Student: The target is a deoxynucleotide monophosphate kinase from Pseudomonadota: MLIGITGPAFSGKDTIANHLCWSHGFSCEAFADPLRDGLSSLFGLLPHHFDAKHKETVIEWIGKSPRELLQTLGTQWGRDLVNRQIWCRHMHRRLQEYQDNWAASVVIPDVRFVDEARFIHSHGGVIWRVIRPGAETTAHSDHTSEQEQQRIVADSLLINDGTIQELQRAVDSAQRALESDPHSPRFVAA
The starting minibinder is: RVYAATLKARGGKFYAFIERVAENGEYSPPVKKESDDIDDIADQVLDEIGAPPSVYDEYRRILRDVFEFLAKNSSDDTDKSPLIVFPQR

Backbone model:
């Protein structure tokens, strides 16, 4: 199975992805993984720099936050200067590692653009949208990215207005529905 | 328990296929709802899942938004039937 997750910041996307990995044997492949690895090599950033507590904090000697570094590397350099499709092409090459195991299950937790969602659909995947009532009132949301995210065609919507355990149960139900549906697309590394 | 609704818009009508998932993973047979009025179909879904007053207006807005999107994208190229999973209450 191939599942892409979209939704606003702080909507519970990481909770969903972690639950799929821990309870359903999914492997996690984020679009941002090569960006985080690159920034770690370039600037010595550690995993905690990318967590929610530190991602917005300006790193004094750089003059930018980890979020700003990810955005400029991913969009202004990668998509705008290198190739509009570069991170999808990078993901395609990573998904080829699962080519010999059609039963492999992969979750992509950071779908933000329509072309990323189309890429996932073209590989036989599905898009899950998480909705957390009130999440749109979060300061620091990128209005342009948020508007494009809303244009993504989602196959399932998960409502996160309760506890972590309630969200995890919704994930179990949605995963079970996907596995049981005879019309569900099957993951194929193209 | 957990309710899931498959939503569809076709031919000026709105459809919902509502399933209940028990804790043991057993699915109920789908309950079909249909209407030519977007507010009516949203209310039928909420009544079927037993949405409490505290979330009713918010879930109604979510359902209306999905049905509006489906109606605007009624071409065969976008013939998708999204599934909404409502949390256990």
């Amino acid at each position: 199975m191939l599942i892409g997750i979209t939704g606003p910041a702080f909507s519970g996307k990481d909770t969903i992805a972690n639950h799929l990995c821990w309870s359903h044997g999914f492997s996690c492949e984020a679009f941002a993984d090569p960006l985080r690895d690159g920034l770690s090599s370039l600037f010595g950033l550690l995993p905690h720099h990318f967590d929610a507590k530190h991602k917005e904090t300006v790193i004094e000697w750089i003059g930018k936050s980890p979020r700003e570094l990810l955005q400029t590397l991913g969009t202004q350099w990668g998509r705008d200067l290198v190739n509009r499709q570069i991170w999808c092409r990078h993901m395609h090459r990573r998904l080829q590692e699962y080519q010999d195991n059609w039963a492999a299950s992969v979750v992509i937790p950071d779908v933000r653009f329509v072309d990323e969602a189309r890429f996932i659909h073209s590989h036989g995947g599905v898009i899950w949208r998480v909705i957390r009532p009130g999440a749109e009132t979060t300061a620091h949301s990128d209005h342009t990215s948020e508007q494009e995210q809303q244009r993504i065609v989602a196959d399932s919507l998960l409502i996160n207005d309760g506890t972590i355990q309630e969200l995890q149960r919704a994930v179990d139900s949605a995963q079970r529905a996907l596995e049981s549906d005879p019309h569900s697309p099957r993951f194929v590394a193209a | 328990r957990v309710y899931a609704a498959t939503l569809k818009a076709r031919g000026g009508k709105f459809y919902a296929f509502i399933e209940r998932v028990a804790e043991n993973g057993e699915y109920s047979p789908p309950v079909k709802k249909e209407s030519d009025d977007i507010d009516d179909i949203a209310d039928q879904v909420l009544d079927e899942i037993g949405a409490p007053p505290s979330v009713y207006d918010e879930y109604r807005r979510i359902l209306r938004d999905v049905f509006e999107f489906l109606a605007k994208n009624s071409s065969d190229d976008t013939d998708k039937s999204p599934l909404i999973v409502f949390p256990q209450r």
How does it sit?

Tutor: All structures and binding changes here are computed, not measured in the lab. The binder's fourth strand pairs with a target strand, Leu83 and Val85 making backbone hydrogen bonds along target Asp155 to Ile159. Binder Ile84, Phe86 and Pro87 pack on Ile159, as do Tyr59 and Ile62 from the second helix. Binder Tyr27, in a loop, reaches Ser173 on a target helix.

Student: Is the mutant with L83V and P87V predicted to bind better?

Tutor: Yes, better, so both are kept. Pro87 only rested on target Ile159, whereas Val87 makes backbone hydrogen bonds with Ile159, Asp161 and Gly162 and packs against Glu166 and Leu167. Valine supplies the backbone NH that proline lacks, plausibly extending the pairing. But Val83 loses target Asp155 and Ser156 and the pose shifts, so credit is uncertain.

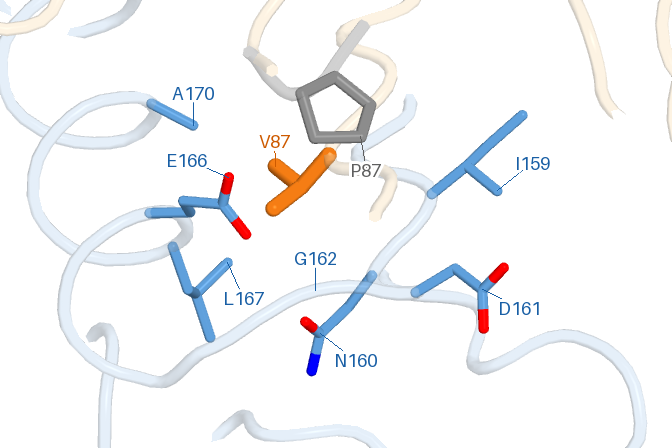
P87V near target Ile159, Asp161 and Leu167, with the old side chain gray, the new one orange and target residues blue. These views use one predicted model apiece and draw its polar contacts as dashes; the description keeps to bonds found in a majority of the models.

Student: Is predicted binding worse or better with V87L?

Tutor: Far worse, and no reliable pose emerges. Valine fits against target Gly162, Glu166 and Leu167; leucine is probably too long for that space.

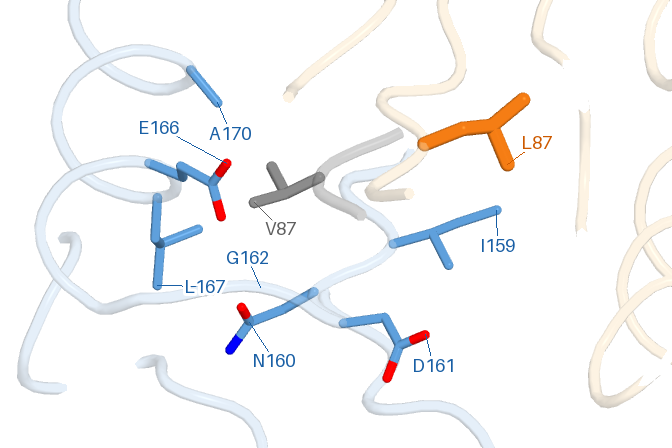
V87L overlaid on the earlier design's pose, beside target Gly162, Glu166 and Leu167.

Student: Does E58M retain, exceed or fall short of the predicted binding of the best design so far?

Tutor: It roughly retains it and is not adopted. Methionine in the second helix still touches target Pro133 but loses glutamate's hydrogen bond to the Gly134 backbone, suggesting that bond is dispensable.

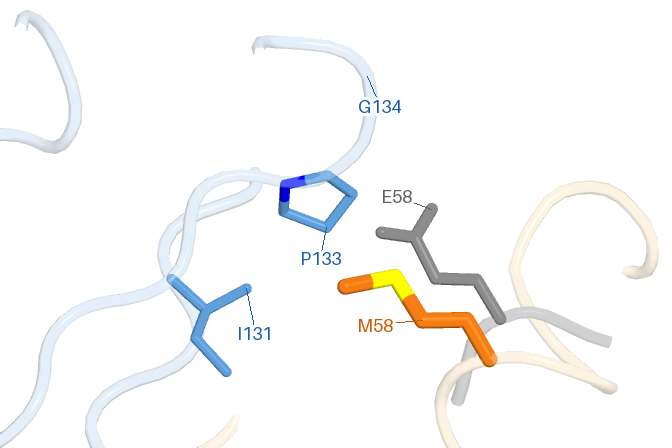
E58M beside target Pro133 and Gly134.

Student: Is R89H expected to improve binding, or is it a liability?

Tutor: It's a predicted liability. The terminal arginine only grazed target Asp161 and Gly162, while histidine hydrogen-bonds to the Asp161 backbone. These contacts don't explain the decline.

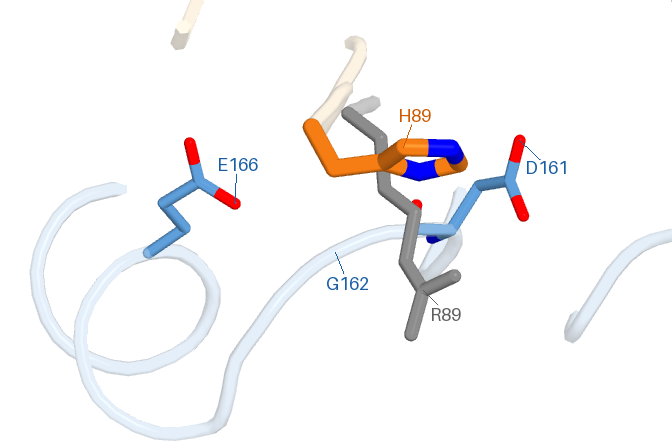
R89H near target Asp161 and Gly162.

Student: Does the model predict better binding with G25W, Y27N and I84K?

Tutor: No, far worse, with no dependable pose. Gly25 bonded through its backbone to target Arg176, Tyr27 held Ser173 and Arg176, and Ile84 covered Leu157 and Ile159. Lysine on that hydrophobic patch is a suspect, though either loop replacement could also hurt.

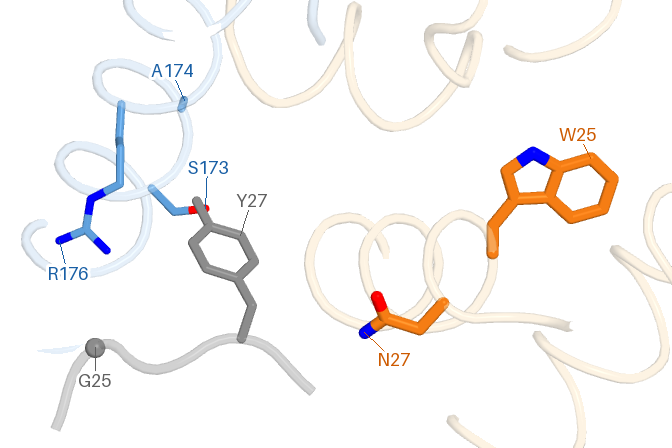
Y27N and G25W superimposed on the earlier pose, near target Ser173 and Arg176.

Student: Do R1E, V55I, F86E and R89A make predicted binding worse or better?

Tutor: Much worse; the binder's placement becomes uncertain. Phe86 lay on target Ile159, a poor neighbour for glutamate, and Glu1 might repel target Glu166, which Arg1 held through its backbone. Neither can be blamed separately from the other replacements.

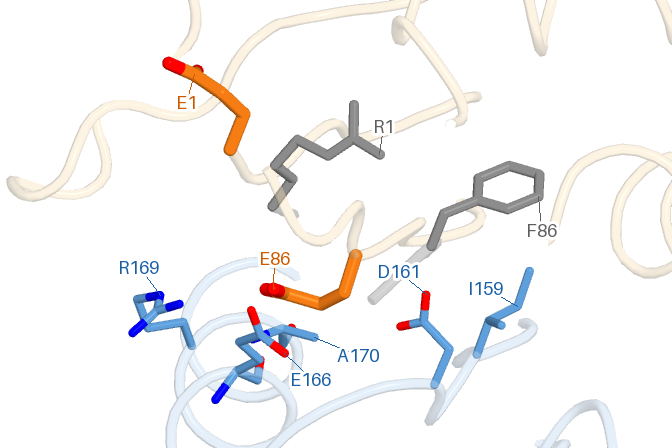
F86E and R1E with target Ile159 and Glu166.

Student: How does P82M compare with the best design so far?

Tutor: It far exceeds it in predicted binding and is carried forward. At the start of the pairing strand, proline hardly reached target Asp155. Methionine packs on both Asp155 and Leu157, so its long, flexible side chain probably covers previously unused surface.

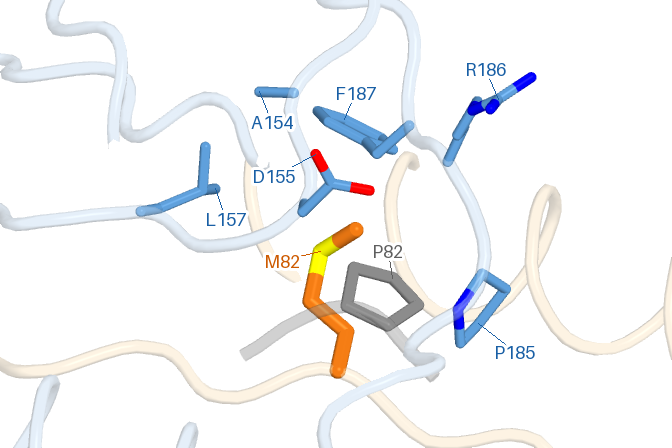
P82M beside target Asp155 and Leu157.

Student: Are E19L and I84L a predicted improvement or a liability?

Tutor: A liability. Position 19 loses its faint contact with target Arg176. Leu84 still covers Leu157 and Ile159, but binder Ile62 comes away from Ile159. Isoleucine's branching may suit this cluster better, although the replacements aren't separated.

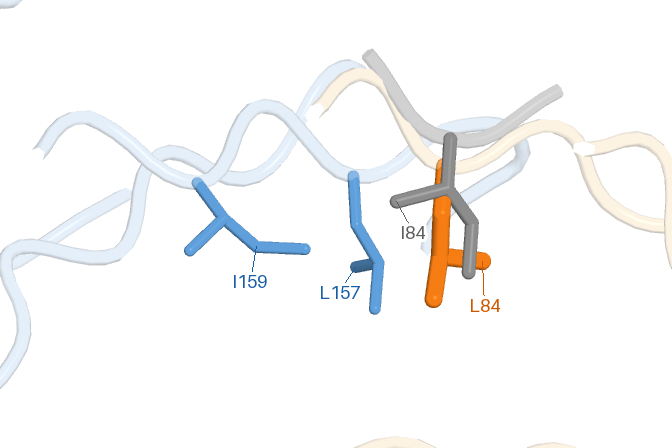
I84L against target Leu157 and Ile159.

Student: Should we expect better binding with F69L, V85I and Q88R?

Tutor: No, the prediction is far worse. Position 69 stays off the target, and 88 remains marginal. Ile85 keeps the pairing and adds target Leu158 to its Ala170 contact, while binder Tyr27 leaves Arg176. Crowding at 85 is possible, but so is poorer binder packing at 69.

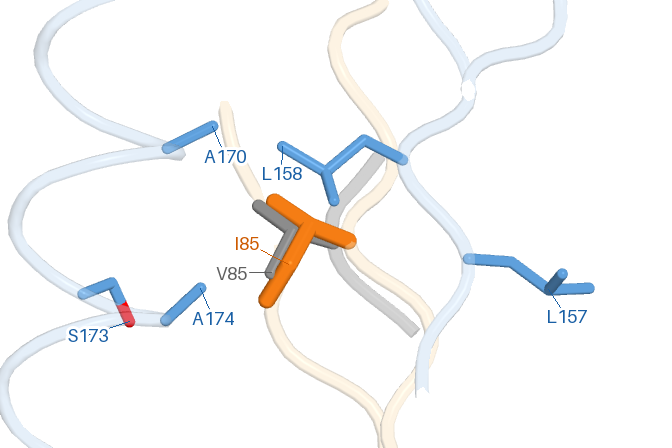
V85I between target Leu158 and Ala170.

Student: Worse or better in the model with D65Y, V66M and F69W?

Tutor: Far worse. In the second helix, Tyr65 makes no lasting target contact, Met66 settles on target Leu157 and Trp69 brushes Arg186. Meanwhile binder Ala22 loses target Arg169 and Tyr27 loses Ser173, so the added bulk may dislodge the loop.

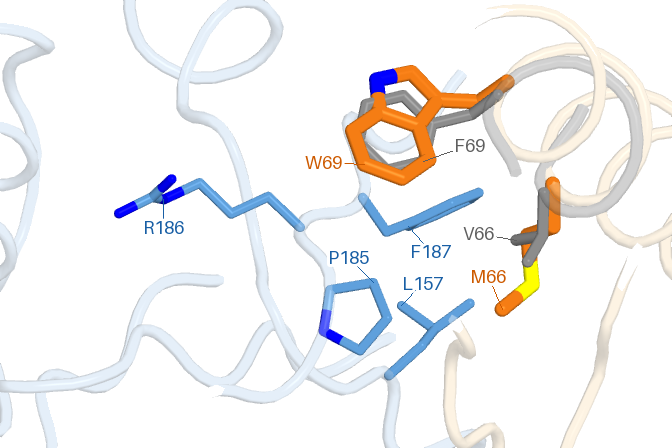
F69W and V66M near target Leu157 and Arg186.

Student: Where does the mutant with A4M, A22G and V85A stand?

Tutor: Its predicted binding exceeds that of the best design so far, and all are kept. Ala4, in the first strand, scarcely reached target Ser173; methionine packs on Ser173 and Ala174. Ala85 keeps the pairing while trading Ala170 for Leu158, and Gly22 preserves the backbone bond to Arg169. Shrinking 85 may make room for Met4.

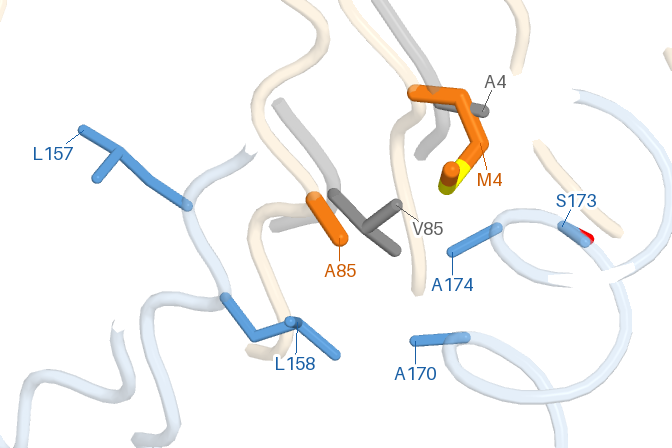
V85A and A4M near target Leu158, Ser173 and Ala174.

Student: Do Y59F and A85V help predicted binding or hinder it?

Tutor: They hinder it. Phe59 keeps tyrosine's contacts with target Pro133 and Ile159. Val85 returns to Ala170, and binder Met4 loses Ala174. That suggests competition for space, though the missing hydroxyl could also matter.

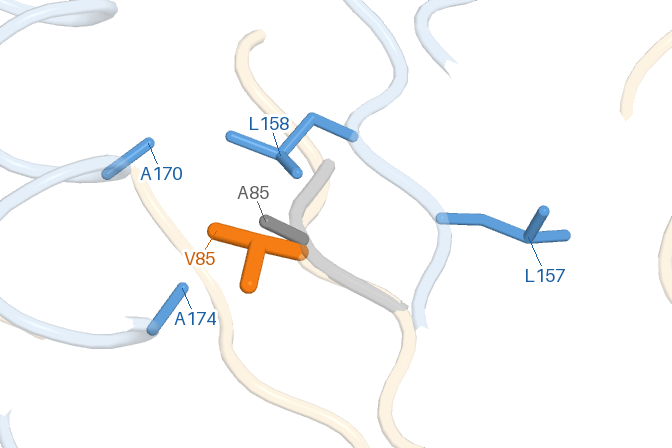
A85V near target Leu158, Ala170 and Ala174.

Student: Is binding predicted to be better with V83Y and A85M?

Tutor: No, worse. Tyr83 merely keeps the backbone bond to target Leu157. Met85 spreads onto Ala170 and Ala174, while binder Met4 loses Ser173 and Ala174. Again, a larger residue at 85 appears to displace Met4.

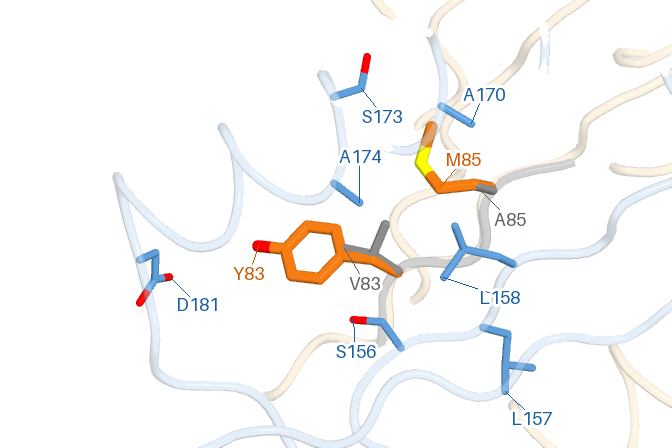
A85M and V83Y near target Leu157, Ala170 and Ala174.

Student: Is the prediction worse or better for R1Y, E23R and R89E?

Tutor: Worse. Tyr1 keeps the backbone bond to target Glu166. Glu89 loses the backbone bond to Asp161, and binder Gly22 loses Arg169. Charge repulsion could contribute, with Arg23 near target Arg169 and Glu89 near Asp161, although Arg89 itself sat close to target Arg132.

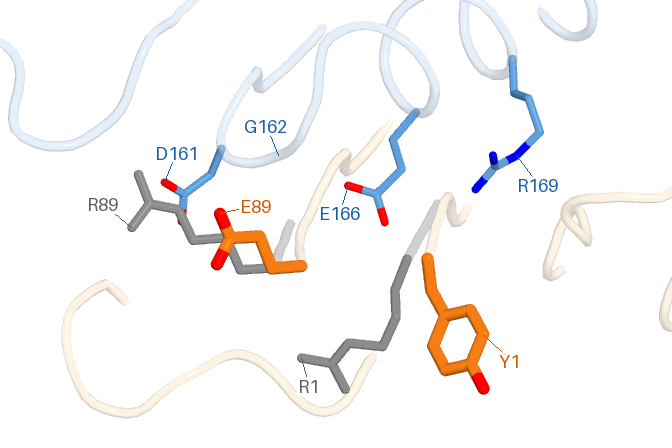
R89E and R1Y near target Asp161 and Glu166.

Student: Do Y27E, E58L, V83P and Q88H match, beat or trail the best design so far?

Tutor: They beat it in predicted binding and are all retained. Glu27 still hydrogen-bonds to target Ser173 and adds a salt bridge to Arg176. Pro83 keeps the Leu157 bond and packs on Ser156, while binder Met82 moves from Leu157 to Ser156. Leu58 stays on Pro133 without the Gly134 bond, and His88 remains peripheral. The salt bridge is a plausible contributor, but isn't tested alone.

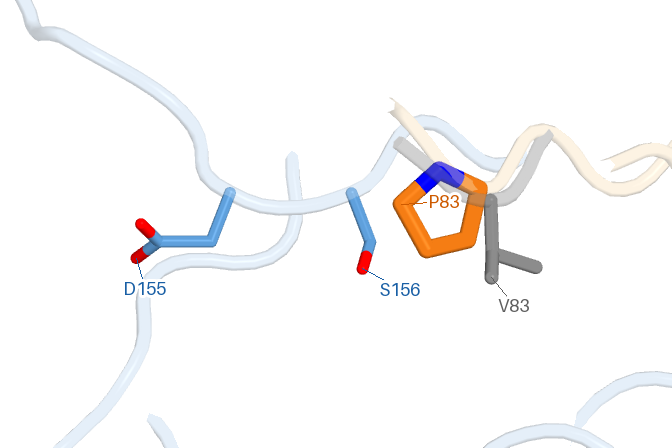
V83P beside target Asp155 and Ser156.

Student: Are V55L and R89A a modelled gain or a liability?

Tutor: Neither; they're about neutral and aren't kept. Loop residue Leu55 adds target Asp161 to its Pro133 contact, while Ala89, like arginine, only skims Asp161. The extra packing brings no evident benefit.

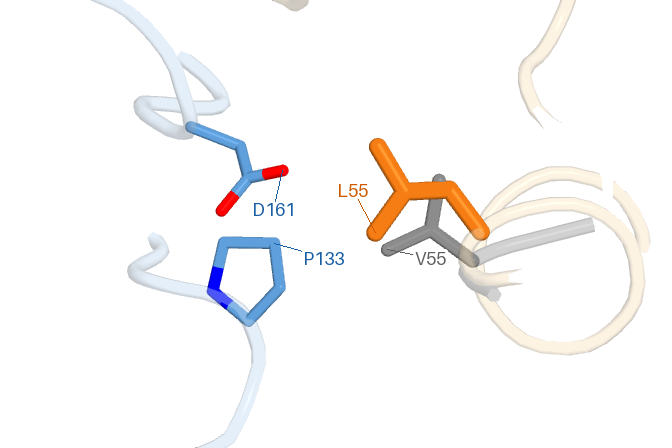
V55L near target Pro133 and Asp161.

Student: Which design is best overall?

Tutor: The mutant that gained Y27E, E58L, V83P and Q88H. It has a confidently modelled interface and is predicted to bind far better than the starting design.
Its sequence is: RVYMATLKARGGKFYAFIERVGENGEESPPVKKESDDIDDIADQVLDEIGAPPSVYDLYRRILRDVFEFLAKNSSDDTDKSMPIAFVHR

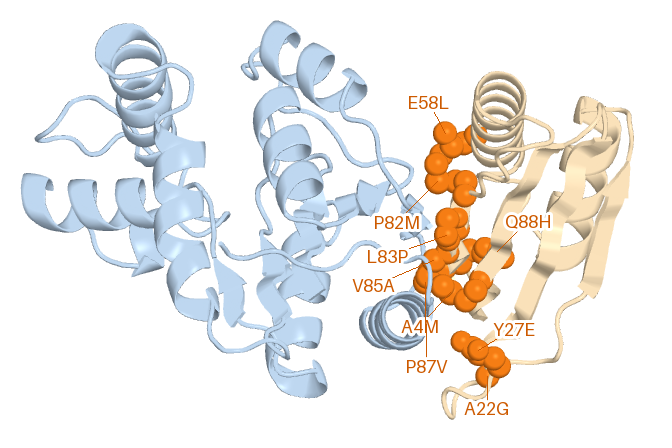
The final complex, with the target pale blue, the binder pale orange and side chains that differ from the start as orange spheres.

Student: What does this target want from a binder?

Tutor: The predictions favor a strand paired with target Leu157 through Gly162, with methionine at binder position 82 and compact valine at 87. They favor hydrophobic cover for target Leu157 and Ile159, chiefly from Ile84 and Phe86, supported by Tyr59 and Ile62. Against the target helix, they favor Met4 alongside a small Ala85, and a hydrogen-bonding residue at 27, such as glutamate, facing Ser173 and Arg176.

They disfavor leucine at 87 and, on the evidence of combined replacements, charges at 84 or 86, bulk at 85, and larger side chains at 65, 66 and 69.